Client: The target is a DUF2190 domain-containing protein, with this sequence: MAVQTTYSDKMAAAFNGMIANEEPSVLISRTVETSGGVGFGIPVIQGSTDDGCDEVAASTDAVIGITCRDQSVNPAAADTFGEGASALLMRSGVIWVTVTDAGGVAAGDPVWVKVADGTFSNADVGTDGSLKLAGCRWESSAANGGLAKIRVNLDVPAVAGAS

The starting minibinder is: SNYYKNDQRQRMERIVRKTDPALIELGMRNALADVEALPEEMTPEEFFEMGREVIRDIKDPEQRKLALKLLEKLEKEWREANQ

Modelled complex:
């Protein structure tokens, strides 16, 4: 394999939850209430307290942020904001997330969240199984399992998917 | 790399924390389908082994029993479809 194809083009890789610093972002901090913690690049909802956040559990939930990668997190927690930790959340900006849809996503697609597992896709799964982040759009394309950018604006309320 | 496998483990952890059995089952089924679409990253056999590991660590015995029942149901269906 030629050194030229891999040499300078591998300066930085994107990771799930990595902020894409193409423009200013609005970030907030919330205390994780989820007993198992919350990973990076995961949508979270308002917790039981004003300072709190929790993982998505229902299609009617209000997503308040997407967790941003923080390299100071304890490695034993496998890239996780632990319960009681202060999680960094994006309210607006651009963030890399794992695409979780067998058909992939394309730039311009709507952003949907599957509530069973907190993964991002581009379509409603129905049966109260997903919610739309109506202020968000996919900003790049990727196949299932790849990384793509979401343009985030969570001032626009989420919309529950079909029953 | 192990990014995909770690991501799938964390995904399973989120799935098994849900209280609605229908959501747990939907999550497991969707996760298996995604794994099947990327066989070079993780095999279905590895997926089910990872699932049992995650479930073993659940502290609440009733939740652990429910999650295991649903995972075993899915594994049986998968095995029959792929025999």
């Amino acid at each position: 394999m030629a050194v030229q194809t891999t040499y300078s083009d591998k300066m930085a890789a994107a990771f799930n939850g990595m902020i894409a610093n193409e423009e200013p972002s609005v970030l907030i901090s919330r205390t994780v209430e989820t007993s198992g913690g919350v990973g990076f690049g995961i949508p979270v909802i308002q917790g039981s307290t004003d300072d709190g956040c929790d993982e998505v559990a229902a299609s009617t939930d209000a997503v308040i942020g997407i967790t941003c990668r923080d390299q100071s997190v304890n490695p034993a927690a496998a890239d996780t904001f632990g319960e009681g930790a202060s999680a960094l959340l994006m309210r607006s900006g651009v963030i890399w997330v794992t695409v979780t849809d067998a058909g992939g996503v394309a730039a311009g697609d709507p952003v949907w969240v599957k509530v069973a597992d907190g993964t991002f896709s581009n379509a409603d799964v129905g049966t109260d199984g997903s919610l739309k982040l109506a202020g968000c759009r996919w900003e790049s394309s990727a196949a299932n399992g790849g990384l793509a950018k979401i343009r985030v604006n969570l001032d626009v309320p989420a919309v529950a998917g079909a029953s | 790399s192990n990014y995909y496998k770690n991501d799938q483990r964390q995904r399973m952890e989120r799935i098994v924390r849900k209280t609605d059995p229908a959501l747990i089952e939907l999550g497991m089924r969707n996760a298996l389908a995604d794994v099947e679409a990327l066989p070079e990253e993780m095999t279905p056999e590895e997926f089910f082994e990872m699932g049992r590991e995650v479930i073993r660590d659940i502290k609440d015995p009733e939740q652990r029993k429910l999650a295991l029942k649903l995972l075993e149901k899915l594994e049986k269906e998968w095995r029959e479809a792929n025999q």

Consultant: Every structure and outcome here is computed, so the verdicts rest on predictions rather than measured affinities.

Client: If the binder carries K18P, how does it fare against the starting design, our baseline?

Consultant: Likely far worse. The binder's K18 sits in a loop, forms a salt bridge with target E55, hydrogen-bonds to the backbone of V56 and A116, and rests against A57 and A116. With proline, no reliable bound arrangement emerges, plausibly because it lacks lysine's reach, charge and hydrogen-bond donors.

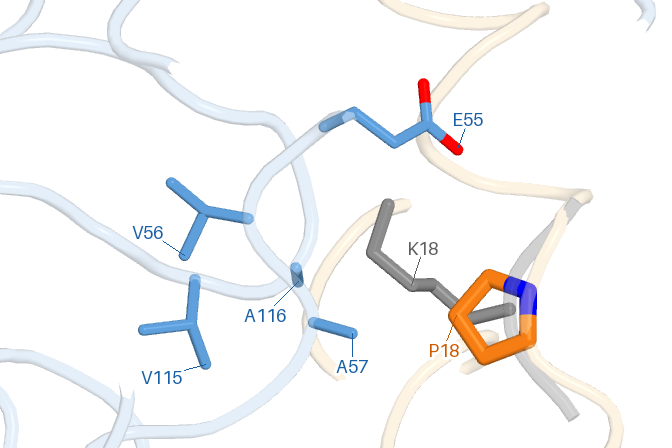
K18P laid onto the baseline's pose near target E55, V56, A57 and A116, with the old side chain gray, the new one orange and target residues blue. Throughout, dashed lines are the polar contacts of just the one model drawn; the text goes by what most predictions agree on, which may be fewer bonds.

Client: Is R14K expected to increase affinity?

Consultant: No, a large decrease is expected. From the binder's first helix, R14 lies against target I42 and D117 and hydrogen-bonds to the D117 backbone. Lysine only leans on D117, and binder K18 loses hold of target V56 and A57. New contacts elsewhere do not compensate, suggesting that arginine's broad, flat tip matters beyond its charge.

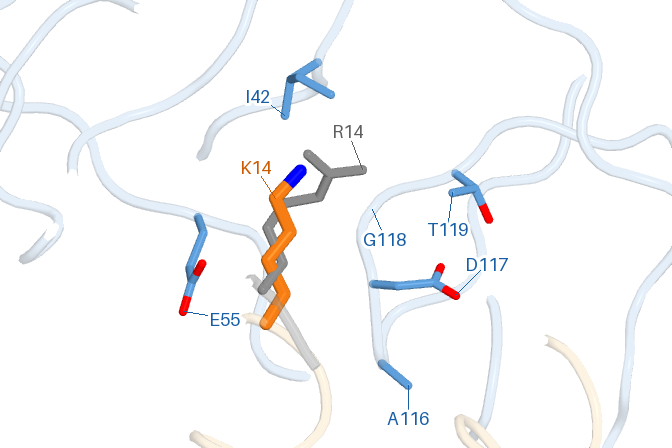
R14K beside target I42 and D117.

Client: After R17Y, does binding go down?

Consultant: Yes, it is predicted to fall sharply. R17, on the binder's first helix, rests on target T34 and pairs with E55. Tyrosine merely grazes S35 and E55, and a neutral ring cannot replace the salt bridge.

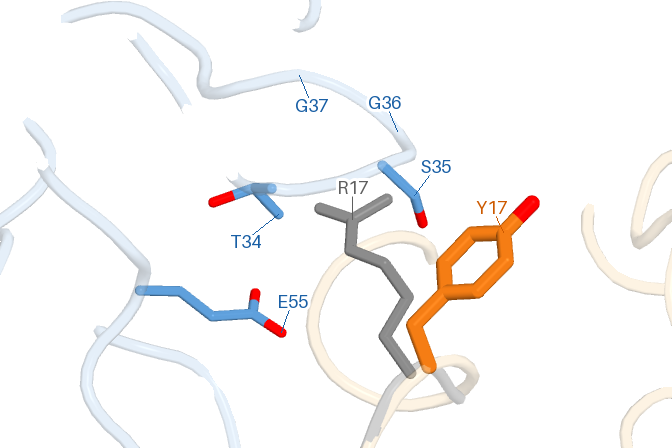
R17Y near target T34, S35 and E55.

Client: What is your best estimate for R11E: does it strengthen, weaken or preserve binding?

Consultant: It weakens it greatly, by this estimate. Binder R11, also on the first helix, lies against target D117 and T119 and forms a salt bridge with D117, though the positive K114 is close. Glutamate leaves the model without a dependable placement. Repulsion from D117 probably outweighs any attraction to K114.

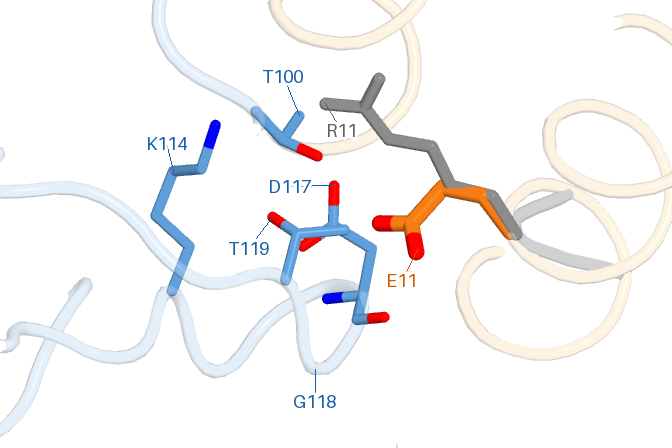
R11E laid onto the baseline's pose near target K114, D117 and T119.

Client: How would R17K compare with the baseline?

Consultant: Likely much worse. Lysine keeps the salt bridge to target E55 and adds a hydrogen bond to the S35 backbone, but gives up the packing on T34. Its binder neighbour K18 also loses its links to target E55 and V56. As with tyrosine, the inference is that this spot needs arginine's shape and charge together.

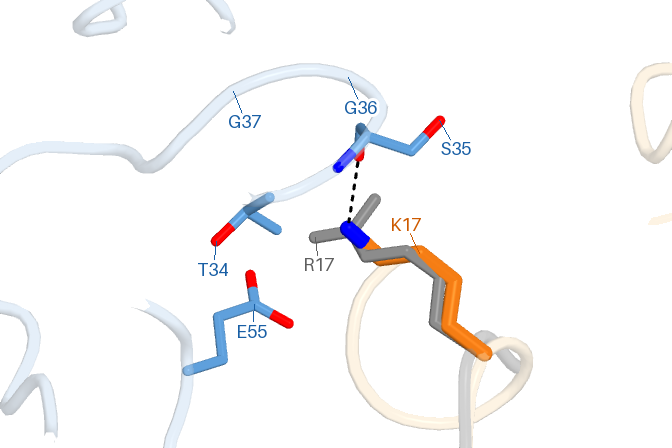
R17K near target T34, S35 and E55.

Client: Should we expect higher affinity from Y3I?

Consultant: No, essentially no change is expected. Y3, near the start of the binder's first helix, rests on target F15. Isoleucine makes no lasting contact, and binder Q10 loses its hydrogen bond to the target's A78 backbone. Both contacts seem dispensable here, and the baseline stays.

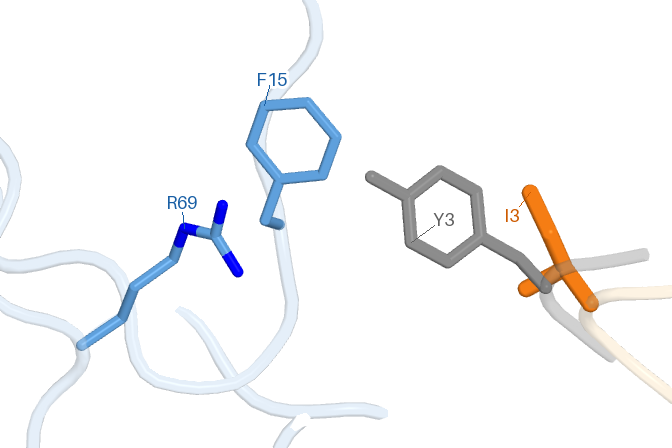
Y3I near target F15 and R69.

Client: Does binding drop with R14L?

Consultant: Yes, steeply, in the prediction. With leucine the model cannot settle on a binding position. Leucine might suit the greasy target I42, but cannot supply arginine's hydrogen bond to the D117 backbone. Together with the lysine result, this suggests that neither hydrophobicity nor charge alone is enough.

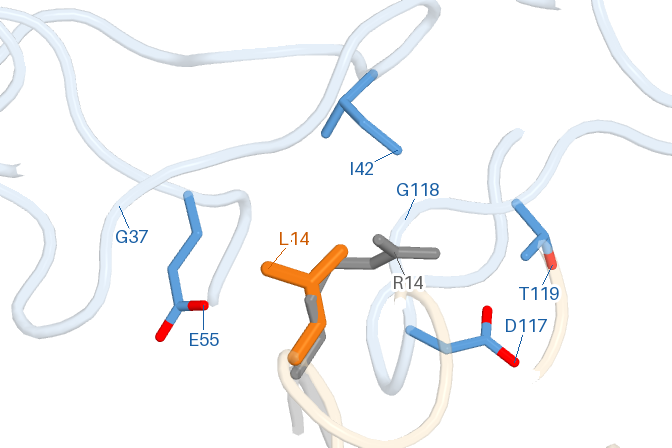
R14L near target I42 and D117.

Client: Would you estimate that L38Y strengthens, weakens or preserves binding?

Consultant: Weakens, by this estimate. L38 sits in a binder loop against target N144, and tyrosine keeps that contact. The losses appear elsewhere, as binder K18 lets go of the target's V56 and A116 backbone and of A57. The larger ring may shift the binder's seating, though the local contacts do not show why.

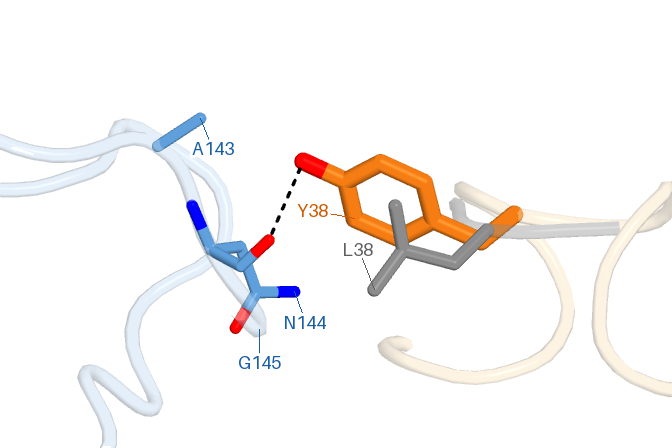
L38Y beside target N144.

Client: Where would Q10E leave the binder relative to the baseline?

Consultant: Likely far behind. Q10, on the binder's first helix, hydrogen-bonds to the backbone of target A78. Glutamate only brushes D79 and T80, and binder K18 loses its bond to target V56. Since Y3I sheds the A78 bond at no apparent cost, a negative charge near the acidic D79 is the likelier problem.

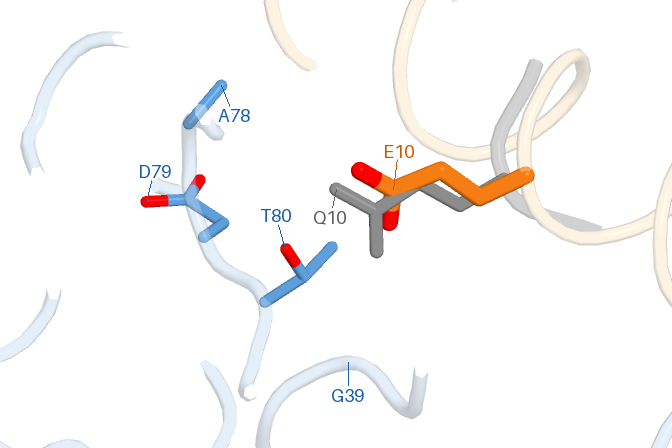
Q10E near target A78, D79 and T80.

Client: Is a gain in affinity expected from D34T?

Consultant: No, a large loss is expected. D34, on the binder's second helix, forms a salt bridge with target K114. Neutral threonine cannot do that, and this candidate has no trustworthy modelled placement. The charge pair probably helps hold that helix against the target.

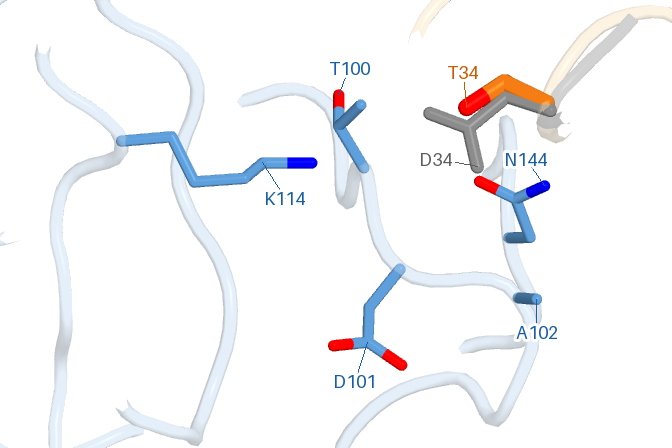
D34T laid onto the baseline's pose near target T100, D101 and K114.

Client: After Y4W, does binding go down?

Consultant: No, it is predicted to go up. Y4, early in the binder's first helix, hardly reaches target G145, whereas tryptophan settles against it. Glycine has no side chain, so a wider ring can plausibly lie close to the strand. Binder D34 gains contact with target T100 and D101, despite sharing the latter's charge, while binder L38 leaves target N144. This candidate becomes the baseline.

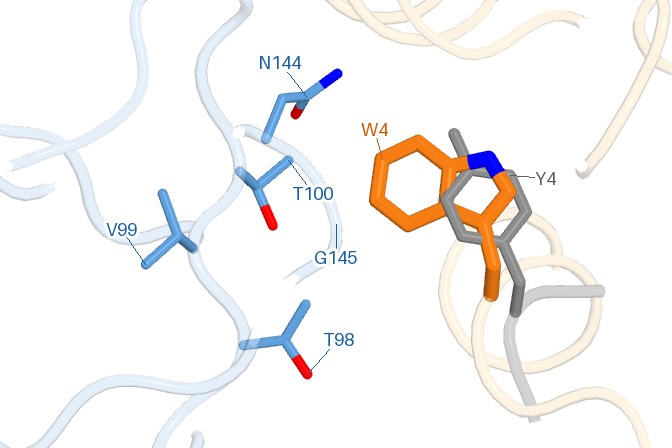
Y4W near target N144 and G145.

Client: With Y4W in place, does Q10E strengthen, weaken or preserve binding?

Consultant: It weakens it, by this estimate. The glutamine's hydrogen bond to the target's A78 backbone goes, and glutamate just skims D79. The predicted penalty is milder than before, but again fits repulsion between two acids. The baseline keeps Q10.

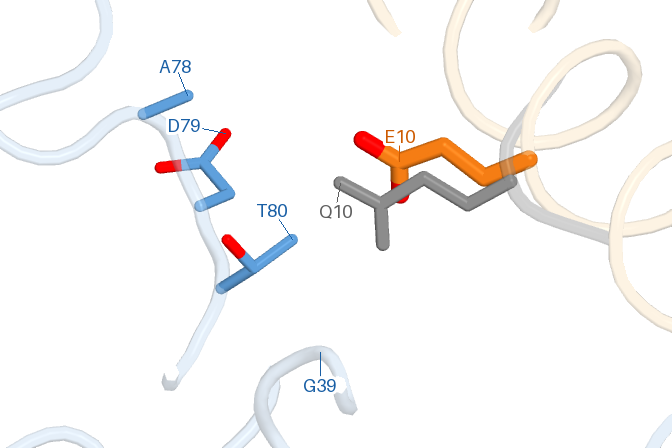
Q10E in the Y4W binder, near target A78 and D79.

Client: How would the binder fare with L23V?

Consultant: Likely far worse than the baseline. L23, on the binder's second helix, covers target V115 and A116. The shorter valine reaches only A116, and binder K18 slips off target A57. This hydrophobic patch appears to need leucine's length.

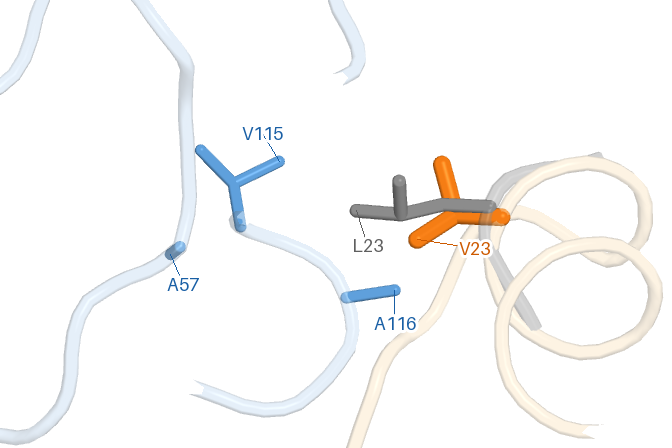
L23V near target A57, V115 and A116.

Client: Is K18R expected to raise affinity?

Consultant: No, a large drop is expected. Arginine keeps the salt bridge to target E55 and the backbone bonds to V56 and A116, adding one to V115, while binder R17 gains bonds to the target's S35 and G37 backbone. However, position 18 stops packing against target A57 and A116. Binder R14 also loses its packing on target D117, binder L23 leaves target V115, and binder Q10 releases target A78. The bulkier tip may buy hydrogen bonds at the expense of a close fit.

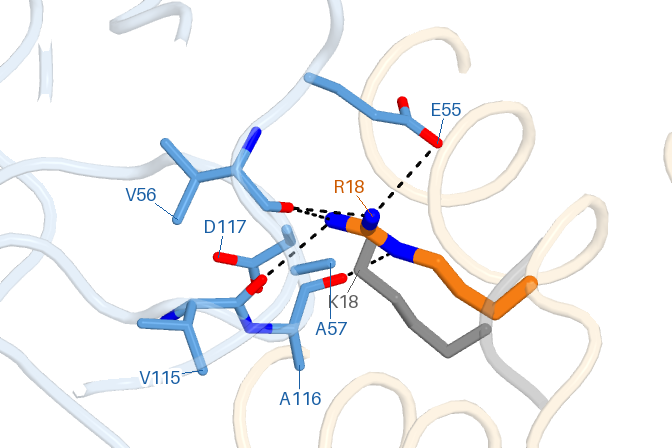
K18R among target E55, V56, A57, V115 and A116.

Client: Does binding fall after D7F?

Consultant: No, the prediction has it rising. D7, on the binder's first helix, hydrogen-bonds to target T98. Phenylalanine instead spreads across T98, T100 and T119, whose methyl groups probably suit a nonpolar ring. Binder Y3 now hydrogen-bonds to target T98, and binder W4 adds packing on target N144. Binder D34 loses its bond to the target's A102 backbone but also moves away from the like-charged D101. The swap joins the baseline.

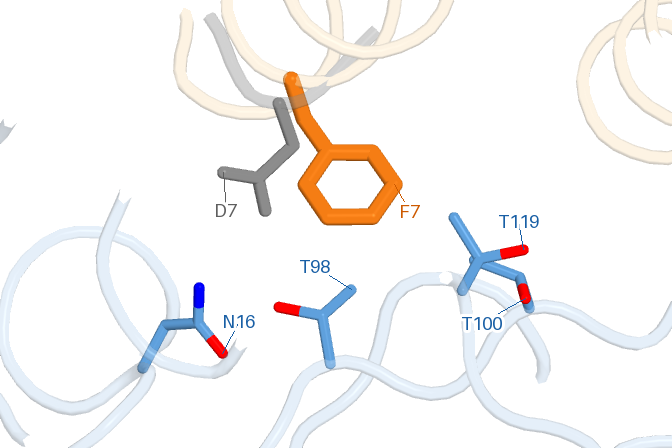
D7F near target T98, T100 and T119.

Client: Which design is best overall?

Consultant: Y4W+D7F, which is predicted to bind far better than the start and has a confidently modelled interface. Its sequence is: SNYWKNFQRQRMERIVRKTDPALIELGMRNALADVEALPEEMTPEEFFEMGREVIRDIKDPEQRKLALKLLEKLEKEWREANQ

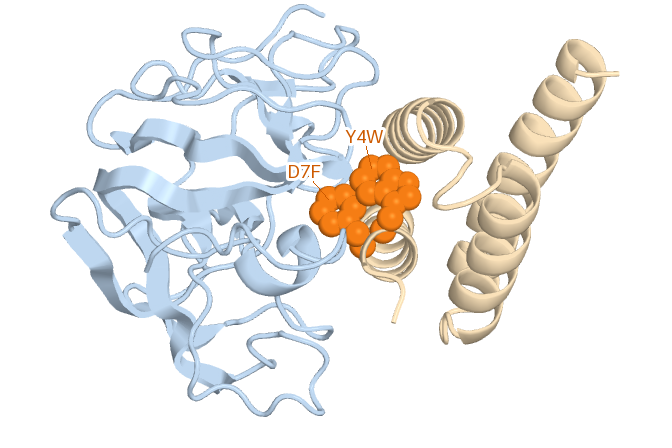
The whole final complex, with the target pale blue, the binder pale orange and the Y4W+D7F side chains as orange spheres.

Client: What does this target want from a binder?

Consultant: The predictions favor large aromatic side chains early in the binder's first helix: tryptophan at 4 against target T98, N144 and G145, and phenylalanine at 7 over the threonine patch.

They also favor a precisely shaped set of positive residues. Binder R11 pairs with target D117, and binder R14 spans target I42 and D117. Binder R17 and K18 both pair with target E55, with the lysine also fitting against A57 and A116. On the second helix, the binder needs leucine's reach at 23 for target V115 and A116, and an acid at 34 for target K114. Binder position 3 tolerates isoleucine in the starting design, though that swap is untested once Y3 bonds to target T98.

The predictions argue against acids at binder positions 10 and 11, proline at 18, leucine at 14, tyrosine at 17 or 38, valine at 23 and threonine at 34. Even exchanging arginine and lysine at 14, 17 or 18 carries a large predicted cost, so a binder should match this surface in shape as well as charge.